# Substitutions in a minibinder against a fungal thiamine-triphosphatase

The target is a thiamine-triphosphatase from the fungal family Herpotrichiellaceae, and the sequence used may cover only one domain. The binding site draws on helices, strands and loops, and the binder is a helical protein of 79 residues.

Target sequence: MRRTPSIVLLEVERKFASLKCYPLRVDSGFPPFSSLTDLGHRHFHDTYYDYNGQLWKKGTWLRRRDGEWQMKIRGGGDYINSRSEEVSDLATISTHIKSLTGLDYDAKRLFGLSHFASFSTRRRAWIADSEFKIVLDRTDFGHTVGEVELETSVNARDGGAAQSVMRSMDERIVAFVRHYAWAFSSETPVGKLSAYFAWQSSEKT

Starting binder: MSEEQKRDLREDKKVAKEILEFVKEQIAKHPDGKVDPEIRIFLHIMQAKNKENLKLKGLSPELRRILEELKAALNQILQ

Computed backbone of the complex, before any changes:
Amino acid sequence: MRRTPSIVLLEVERKFASLKCYPLRVDSGFPPFSSLTDLGHRHFHDTYYDYNGQLWKKGTWLRRRDGEWQMKIRGGGDYINSRSEEVSDLATISTHIKSLTGLDYDAKRLFGLSHFASFSTRRRAWIADSEFKIVLDRTDFGHTVGEVELETSVNARDGGAAQSVMRSMDERIVAFVRHYAWAFSSETPVGKLSAYFAWQSSEKT
Amino acid sequence: MSEEQKRDLREDKKVAKEILEFVKEQIAKHPDGKVDPEIRIFLHIMQAKNKENLKLKGLSPELRRILEELKAALNQILQ
């Protein structure tokens, strides 16, 4: 059996706490964006799944968004600037979970996993300068956080090239956020999952 | 109780002990509770699972003791 060359979707993200101007316009500040495409609003519901933290400690996270499975595998970076491989293919997801946990179940059985967090998000999004996706999220528990994202596809046979590509994308996002500093708050951002657990803890008091 | 359920309970005890020791290490290393955000999310996942495990009927006295100790340790580090 011959395998076709596999294409890996790489994503690099940088979190920000909020926008200084809302909604964004091409000329809301200086320097202006060279272009800004408004992607409008979305509302979606996320449920996150794990098995005793075994995915999370291995740099993998899995969610179901509006019925669709999405998996990310850590490719580097940190909490604020993350690099990951994105996977939506169910067979690939099942194989990866089996390799990490030993569980051999399909999507109908939730891959043998249990949910640990669930919440809805309202998202506003743009494409700046023809390639940088800017999202601003508001959760149903009242948390706001945004991300600037870049995505690209690489050939899986070029594993060393994938790391170099992601590092380059990370540098470009940092430069982008610095160049347009008028748009992005300088406050330390908090991701939606971290905020979710902080919110749950405050509800107990 | 099925053979699969019995096997799962034995794994929960082993996993609970391992997590308890990890949380104790984090408490010792971070008396101010300022753990790495990635580790903090892991601890929250464990806390949610531990709450569900404590609701199970038929826990052995030893397993319940470990889960209660884990609950206290997680409350301490996540406060």

At the start, the binder meets the target through helix 2, which lies across the target's Asn52 to Lys57 stretch and its aromatic residues Tyr79, Phe116 and Phe197. All structures and binding outcomes here are computed predictions, not measurements. Each step alters the current lead, meaning the best binder so far, and is compared with it.

## Helix 2 against the target's Trp56 and Asn52

We begin with Ile41Val, which shortens a helix 2 side chain resting on the target's Trp56. The short version: likely worse binding, so the starting design stays. The variant cannot be placed reliably on the target, which leaves no new contacts to inspect. Valine is one carbon smaller and may fill the space against this aromatic surface less well.

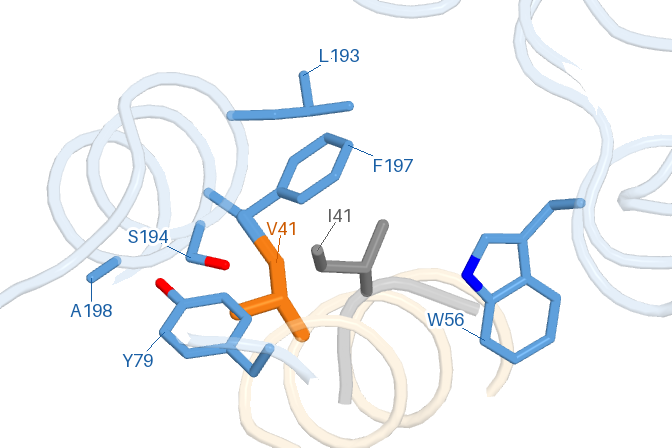
Ile41Val near the target's Trp56, Tyr79 and Phe197, with the old side chain gray, the new one orange and target residues blue. Dashes in these pictures mark polar contacts in a single prediction; the text follows the consensus of the predictions, so the two can differ.

Lys49His, two turns along the helix, replaces a lysine that leans on the target's Asn52. The variant's predicted grip is far tighter than before, and it becomes the current lead. His49 sits against the target's Asp50, Asn52, Ser114 and Phe116 and hydrogen bonds to the backbone of Asn52, Ser114 and His115. Nearby, the binder's Ile45 reaches target Asp50, and the binder's Asn53 hydrogen bonds to target Asn52. A compact side chain that can both donate and accept hydrogen bonds probably suits this exposed backbone better than a long, charged lysine.

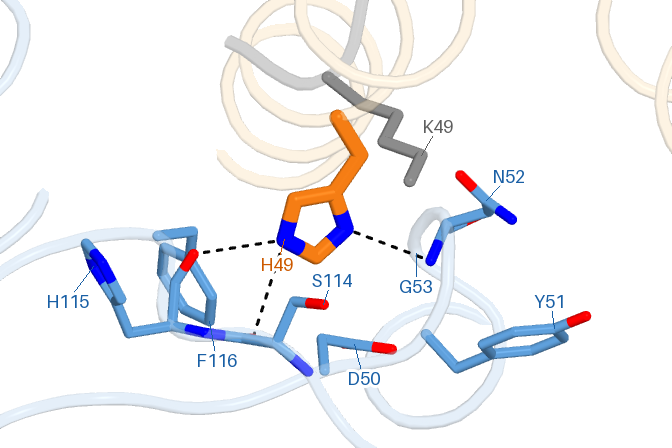
Lys49His among the target's Asp50, Asn52, Ser114, His115 and Phe116.

Phe42Trp enlarges a helix 2 ring that lies on the target's Gly53 and Lys57. With this substitution, modelled binding holds steady, and Phe42 stays. The tryptophan keeps those contacts, touches target Trp56 and hydrogen bonds to the Gly53 backbone. Extra contacts do not necessarily make a better design.

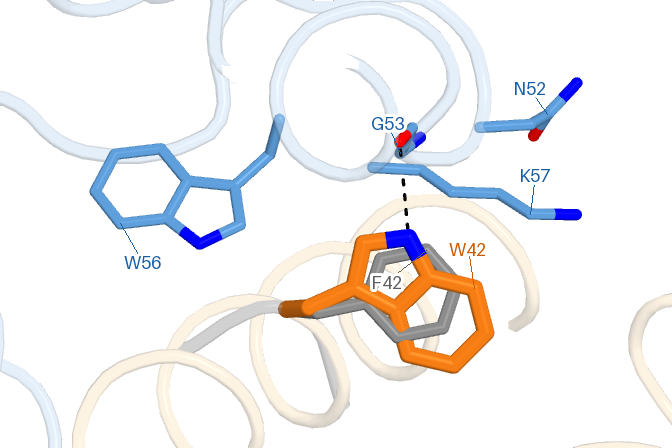
Phe42Trp beside the target's Gly53, Trp56 and Lys57.

Ile41Lys puts a charge where isoleucine meets the target's Trp56. The variant shows greatly reduced predicted binding and is dropped. No dependable binding arrangement emerges. Taken with the valine result, this suggests that position 41 needs a side chain that is both nonpolar and large enough, since burying a charge means paying to strip away its water.

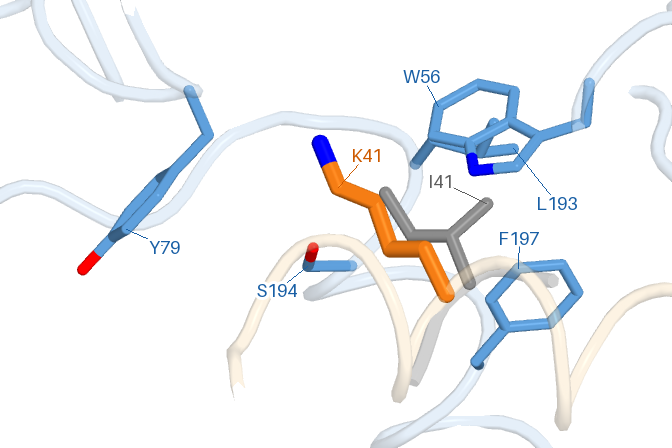
Ile41Lys near the target's Trp56, Tyr79 and Phe197.

## Both helices around the target's Asn52 loop

Ile19Asn changes a helix 1 residue that only grazes the target's Asn52. The computed outcome for engagement is an improvement, and Asn19 joins His49 in the current lead. The new amide hydrogen bonds to the backbone of target Asn52, which plausibly helps seat helix 1. The binder also gains contacts from Val15 to target Asn52 and from Ile45 to target Gly53, plus a salt bridge from Glu18 to target Lys57. Its Met46 loses touch with target Asn52.

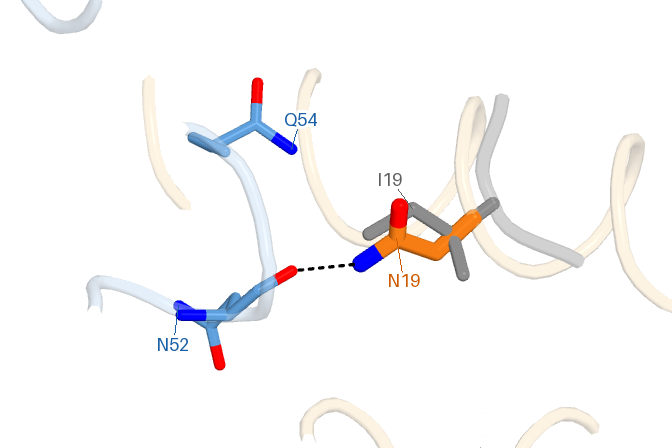
Ile19Asn next to the target's Asn52 and Gln54.

Phe42Leu removes a ring that, in this lead, covers the target's Gly53, Trp56 and Lys57. In short, binding is likely unchanged, and the lead stands. Leucine touches the same residues, so an aromatic ring seems unnecessary. The binder's Glu18 salt bridge and its Ile45 contact with target Gly53 both lapse without evident cost.

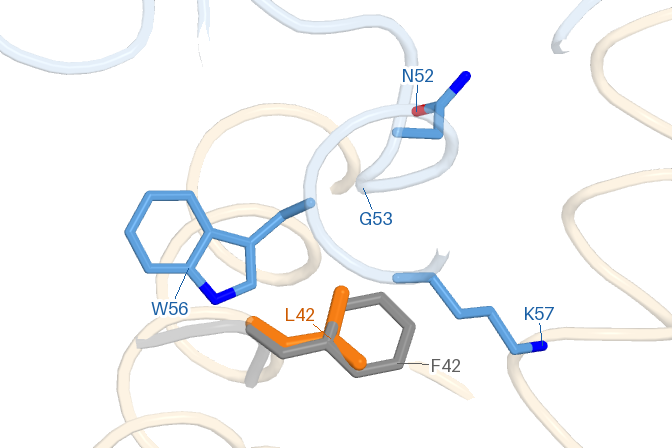
Phe42Leu beside the target's Gly53, Trp56 and Lys57.

His49Gln swaps the histidine bridging the target's Asn52 loop and Ser114 strand for an amide. The expected grip is no tighter or looser than before, so His49 is kept. Glutamine hydrogen bonds to the backbone of the target's Asp50, Asn52 and Ser114 and rests on Asp50 and Phe116. That fits the idea that this spot rewards hydrogen bonding to the backbone, with or without a ring.

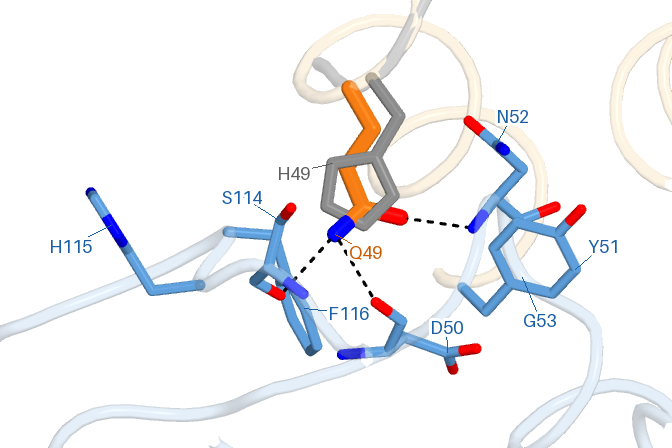
His49Gln among the target's Asp50, Asn52, Ser114, His115 and Phe116.

## Helix 2 along the aromatic surface

Ile45His alters the binder residue nestled among the target's Asp50, Gly53, Trp56 and Phe116. With it, predicted binding weakens sharply, and Ile45 stays. The modelled complex is too uncertain to read contacts from. A flat, polar ring is probably a poor replacement for a branched hydrocarbon between these aromatics.

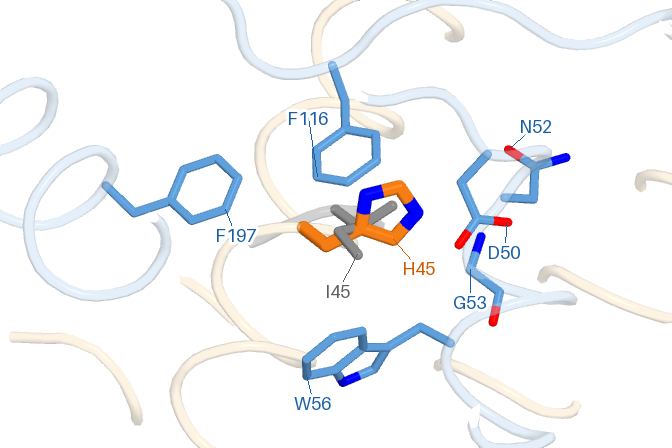
Ile45His near the target's Asp50, Gly53, Trp56 and Phe116.

Phe42Gly deletes the side chain lying over the target's Gly53, Trp56 and Lys57. The variant shows essentially unchanged computed binding and is not carried forward. Glycine only brushes Trp56, but the binder's Phe22 and Ile39 now contact that ring. The binder's Ile41 shifts from target Trp56 to Trp61, and its Ile45 leaves target Gly53. Neighbouring side chains may be compensating for the missing ring.

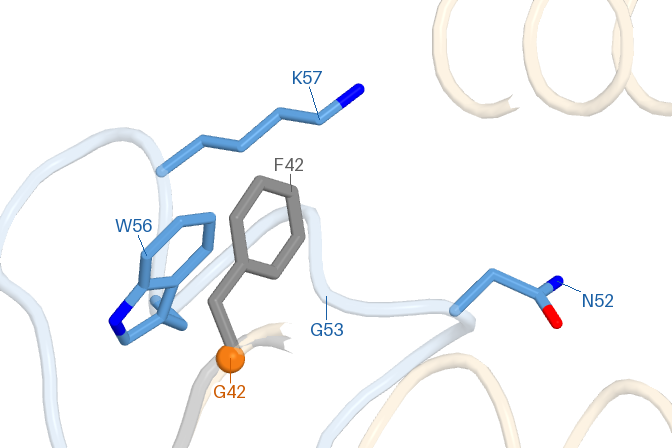
Phe42Gly beside the target's Gly53, Trp56 and Lys57.

His44Tyr exchanges the helix 2 ring that sits against the target's Phe197. The predicted result for engagement is no change, and His44 remains. Tyrosine keeps the Phe197 contact and adds a hydrogen bond to target Ser201, which may do little more than replace bonds to water.

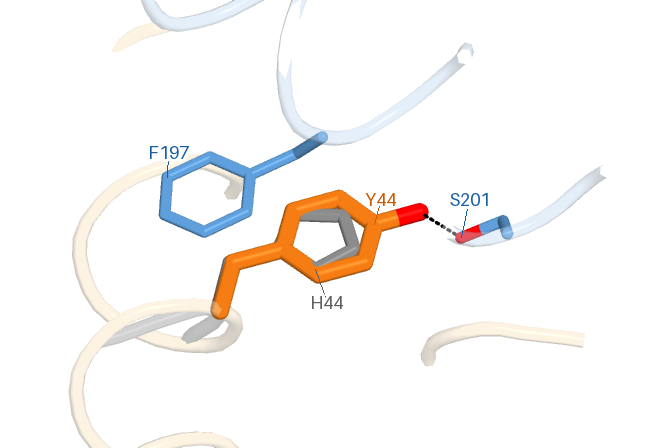
His44Tyr with the target's Phe197 and Ser201.

Ile45Arg brings a long, positive side chain to the position touching the target's Asp50, Gly53, Trp56 and Phe116. The short version: likely much worse binding, so the lead is retained. There is no trustworthy placement, and so no evidence of a salt bridge to Asp50. As with histidine, the likely problem is a larger, polar group in a snug, mostly nonpolar space.

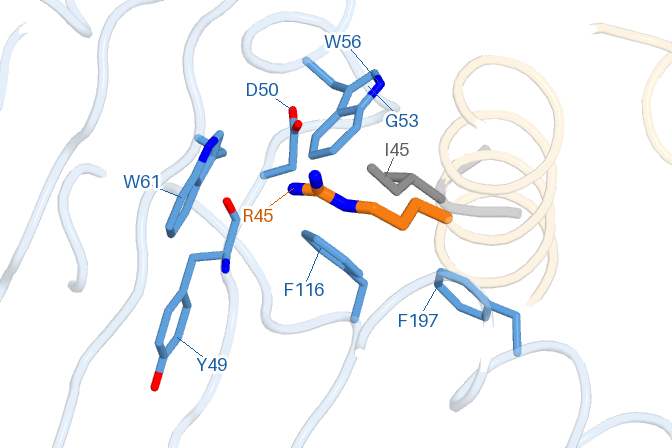
Ile45Arg laid onto the earlier design's pose, near the target's Asp50, Trp56, Trp61 and Phe116.

## Charged and polar contacts on both helices

Glu38Arg reverses a charge early in helix 2. The glutamate forms a salt bridge with the target's Arg74, touches its Tyr79 and shares a backbone hydrogen bond with its Trp56. With the reversal, predicted binding holds steady, and Glu38 is kept. Arginine preserves the backbone bond and lies against the target's Arg74, Asp78 and Tyr79. That packing may offset having a like charge close to Arg74.

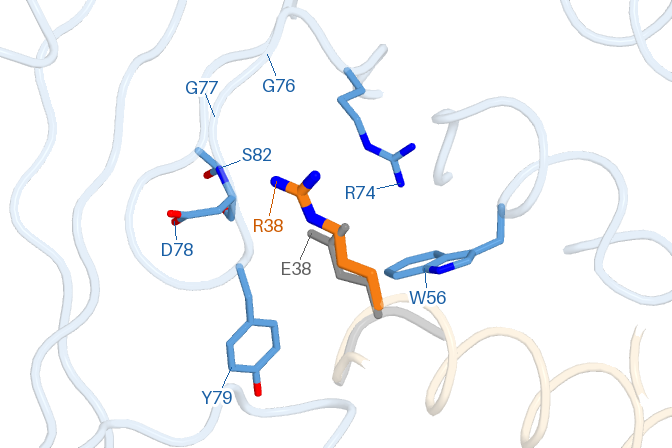
Glu38Arg near the target's Trp56, Arg74, Asp78 and Tyr79.

Arg7Ser trims a helix 1 residue that just reaches the target's Gly102. The modelled grip is about what it was, and the lead stands. Serine makes no lasting contact with the target, but there was probably little to lose.

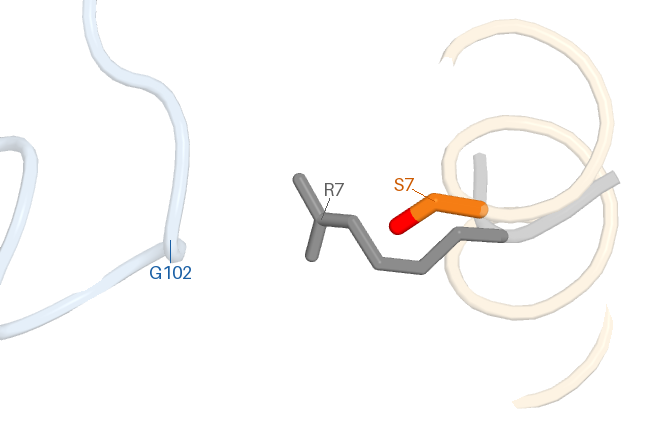
Arg7Ser with the target's Gly102.

Glu18Gln neutralizes the helix 1 side of the salt bridge to the target's Lys57. The variant shows unchanged binding in the prediction, so Glu18 stays. Glutamine only skims the target's Gln54 and Lys57. The bridge apparently contributes little, as is common for charge pairs that water can reach.

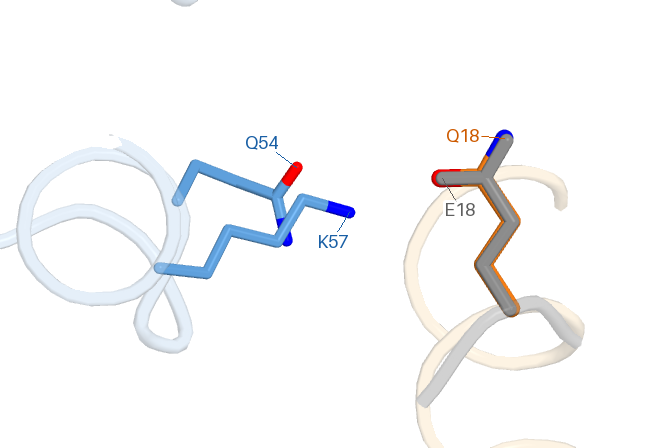
Glu18Gln beside the target's Gln54 and Lys57.

Asn53Thr replaces the helix 2 amide that hydrogen bonds to the target's Asn52. The computed effect on engagement is negligible, and the binder keeps Asn53. Threonine has no persistent target contact, which suggests that this hydrogen bond is dispensable.

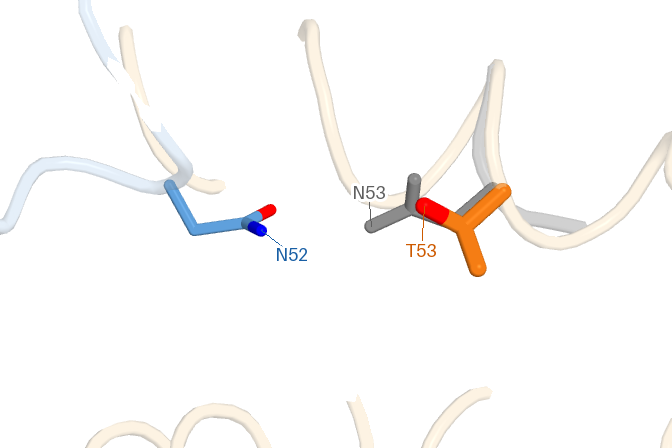
The binder's Asn53Thr next to the target's Asn52.

## The target's Tyr51 to Lys57 stretch

Phe42Trp comes up again, now with Asn19 in the lead and the phenylalanine touching the target's Gly53, Trp56 and Lys57. Put briefly, binding is likely the same, and Phe42 stays. Tryptophan holds those contacts and again bonds to the Gly53 backbone, while the binder's Val15 loses contact with target Asn52. Position 42 appears largely indifferent to side chain size.

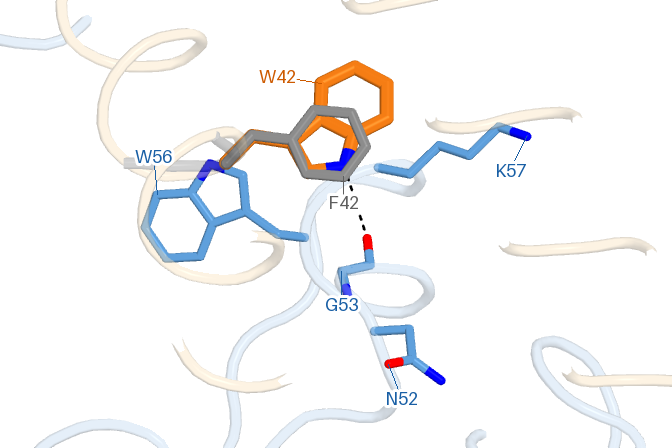
Phe42Trp with the target's Asn52, Gly53, Trp56 and Lys57.

Asp12Leu/Ala48Val changes both helices in one step. On helix 1, Asp12 hydrogen bonds to the target's Tyr51, while on helix 2, Ala48 hardly reaches the target's Phe116. The variant's predicted grip is tighter than before, and both substitutions are kept. Leu12 gives up the hydrogen bond and only brushes the target's Tyr51 and Asn52, whereas Val48 settles against Phe116. Fuller nonpolar packing is a plausible reason, but neither substitution is tested alone, so the credit cannot be assigned.

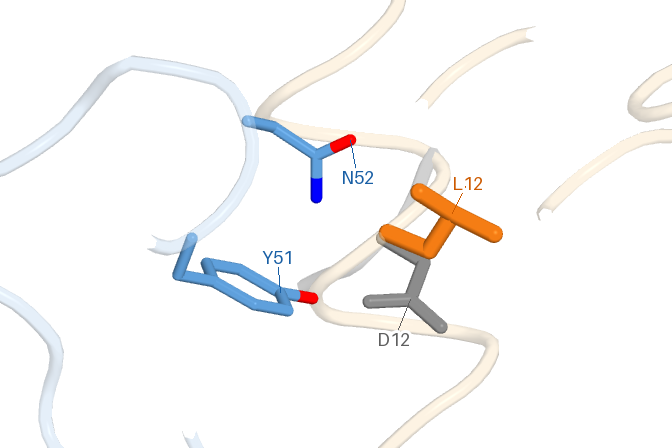
Asp12Leu near the target's Tyr51 and Asn52.

## The whole interface

The best design of the series carries Asp12Leu/Ile19Asn/Ala48Val/Lys49His. It is predicted to bind far better than the start, and its interface is modelled with confidence.

Final binder: MSEEQKRDLRELKKVAKENLEFVKEQIAKHPDGKVDPEIRIFLHIMQVHNKENLKLKGLSPELRRILEELKAALNQILQ

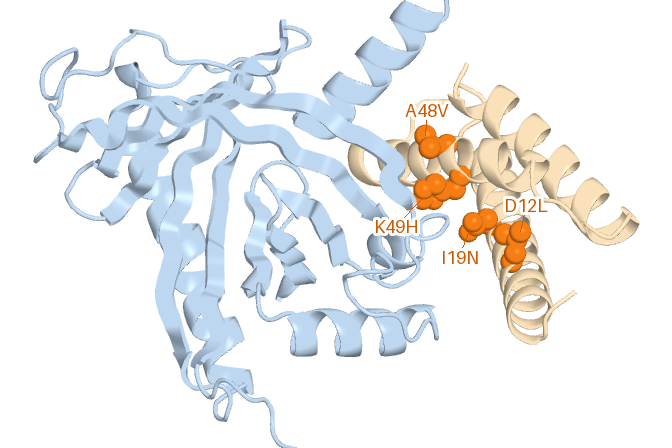
The final complex, with the target pale blue, the binder pale orange and side chains that differ from the start shown as orange spheres.

The predictions favor a nonpolar core on helix 2, with isoleucine at binder positions 41 and 45 facing the target's Trp56 and Phe116 patch. Beside that core, they favor polar side chains that hydrogen bond to the target's backbone: histidine or glutamine at binder position 49, between the Asn52 loop and the Ser114 strand, and asparagine at position 19, reaching the same loop from helix 1. The binder's Leu12 and Val48 are supported only as a pair.

Binder positions 7, 18, 38, 44 and 53 each tolerate the substitution tried, and position 42 accepts glycine, leucine and tryptophan, so the contacts gained or lost there count for little in predicted binding. The things to avoid are shrinking or charging position 41, putting a bulky polar or charged residue at 45, and returning to lysine at 49 or isoleucine at 19.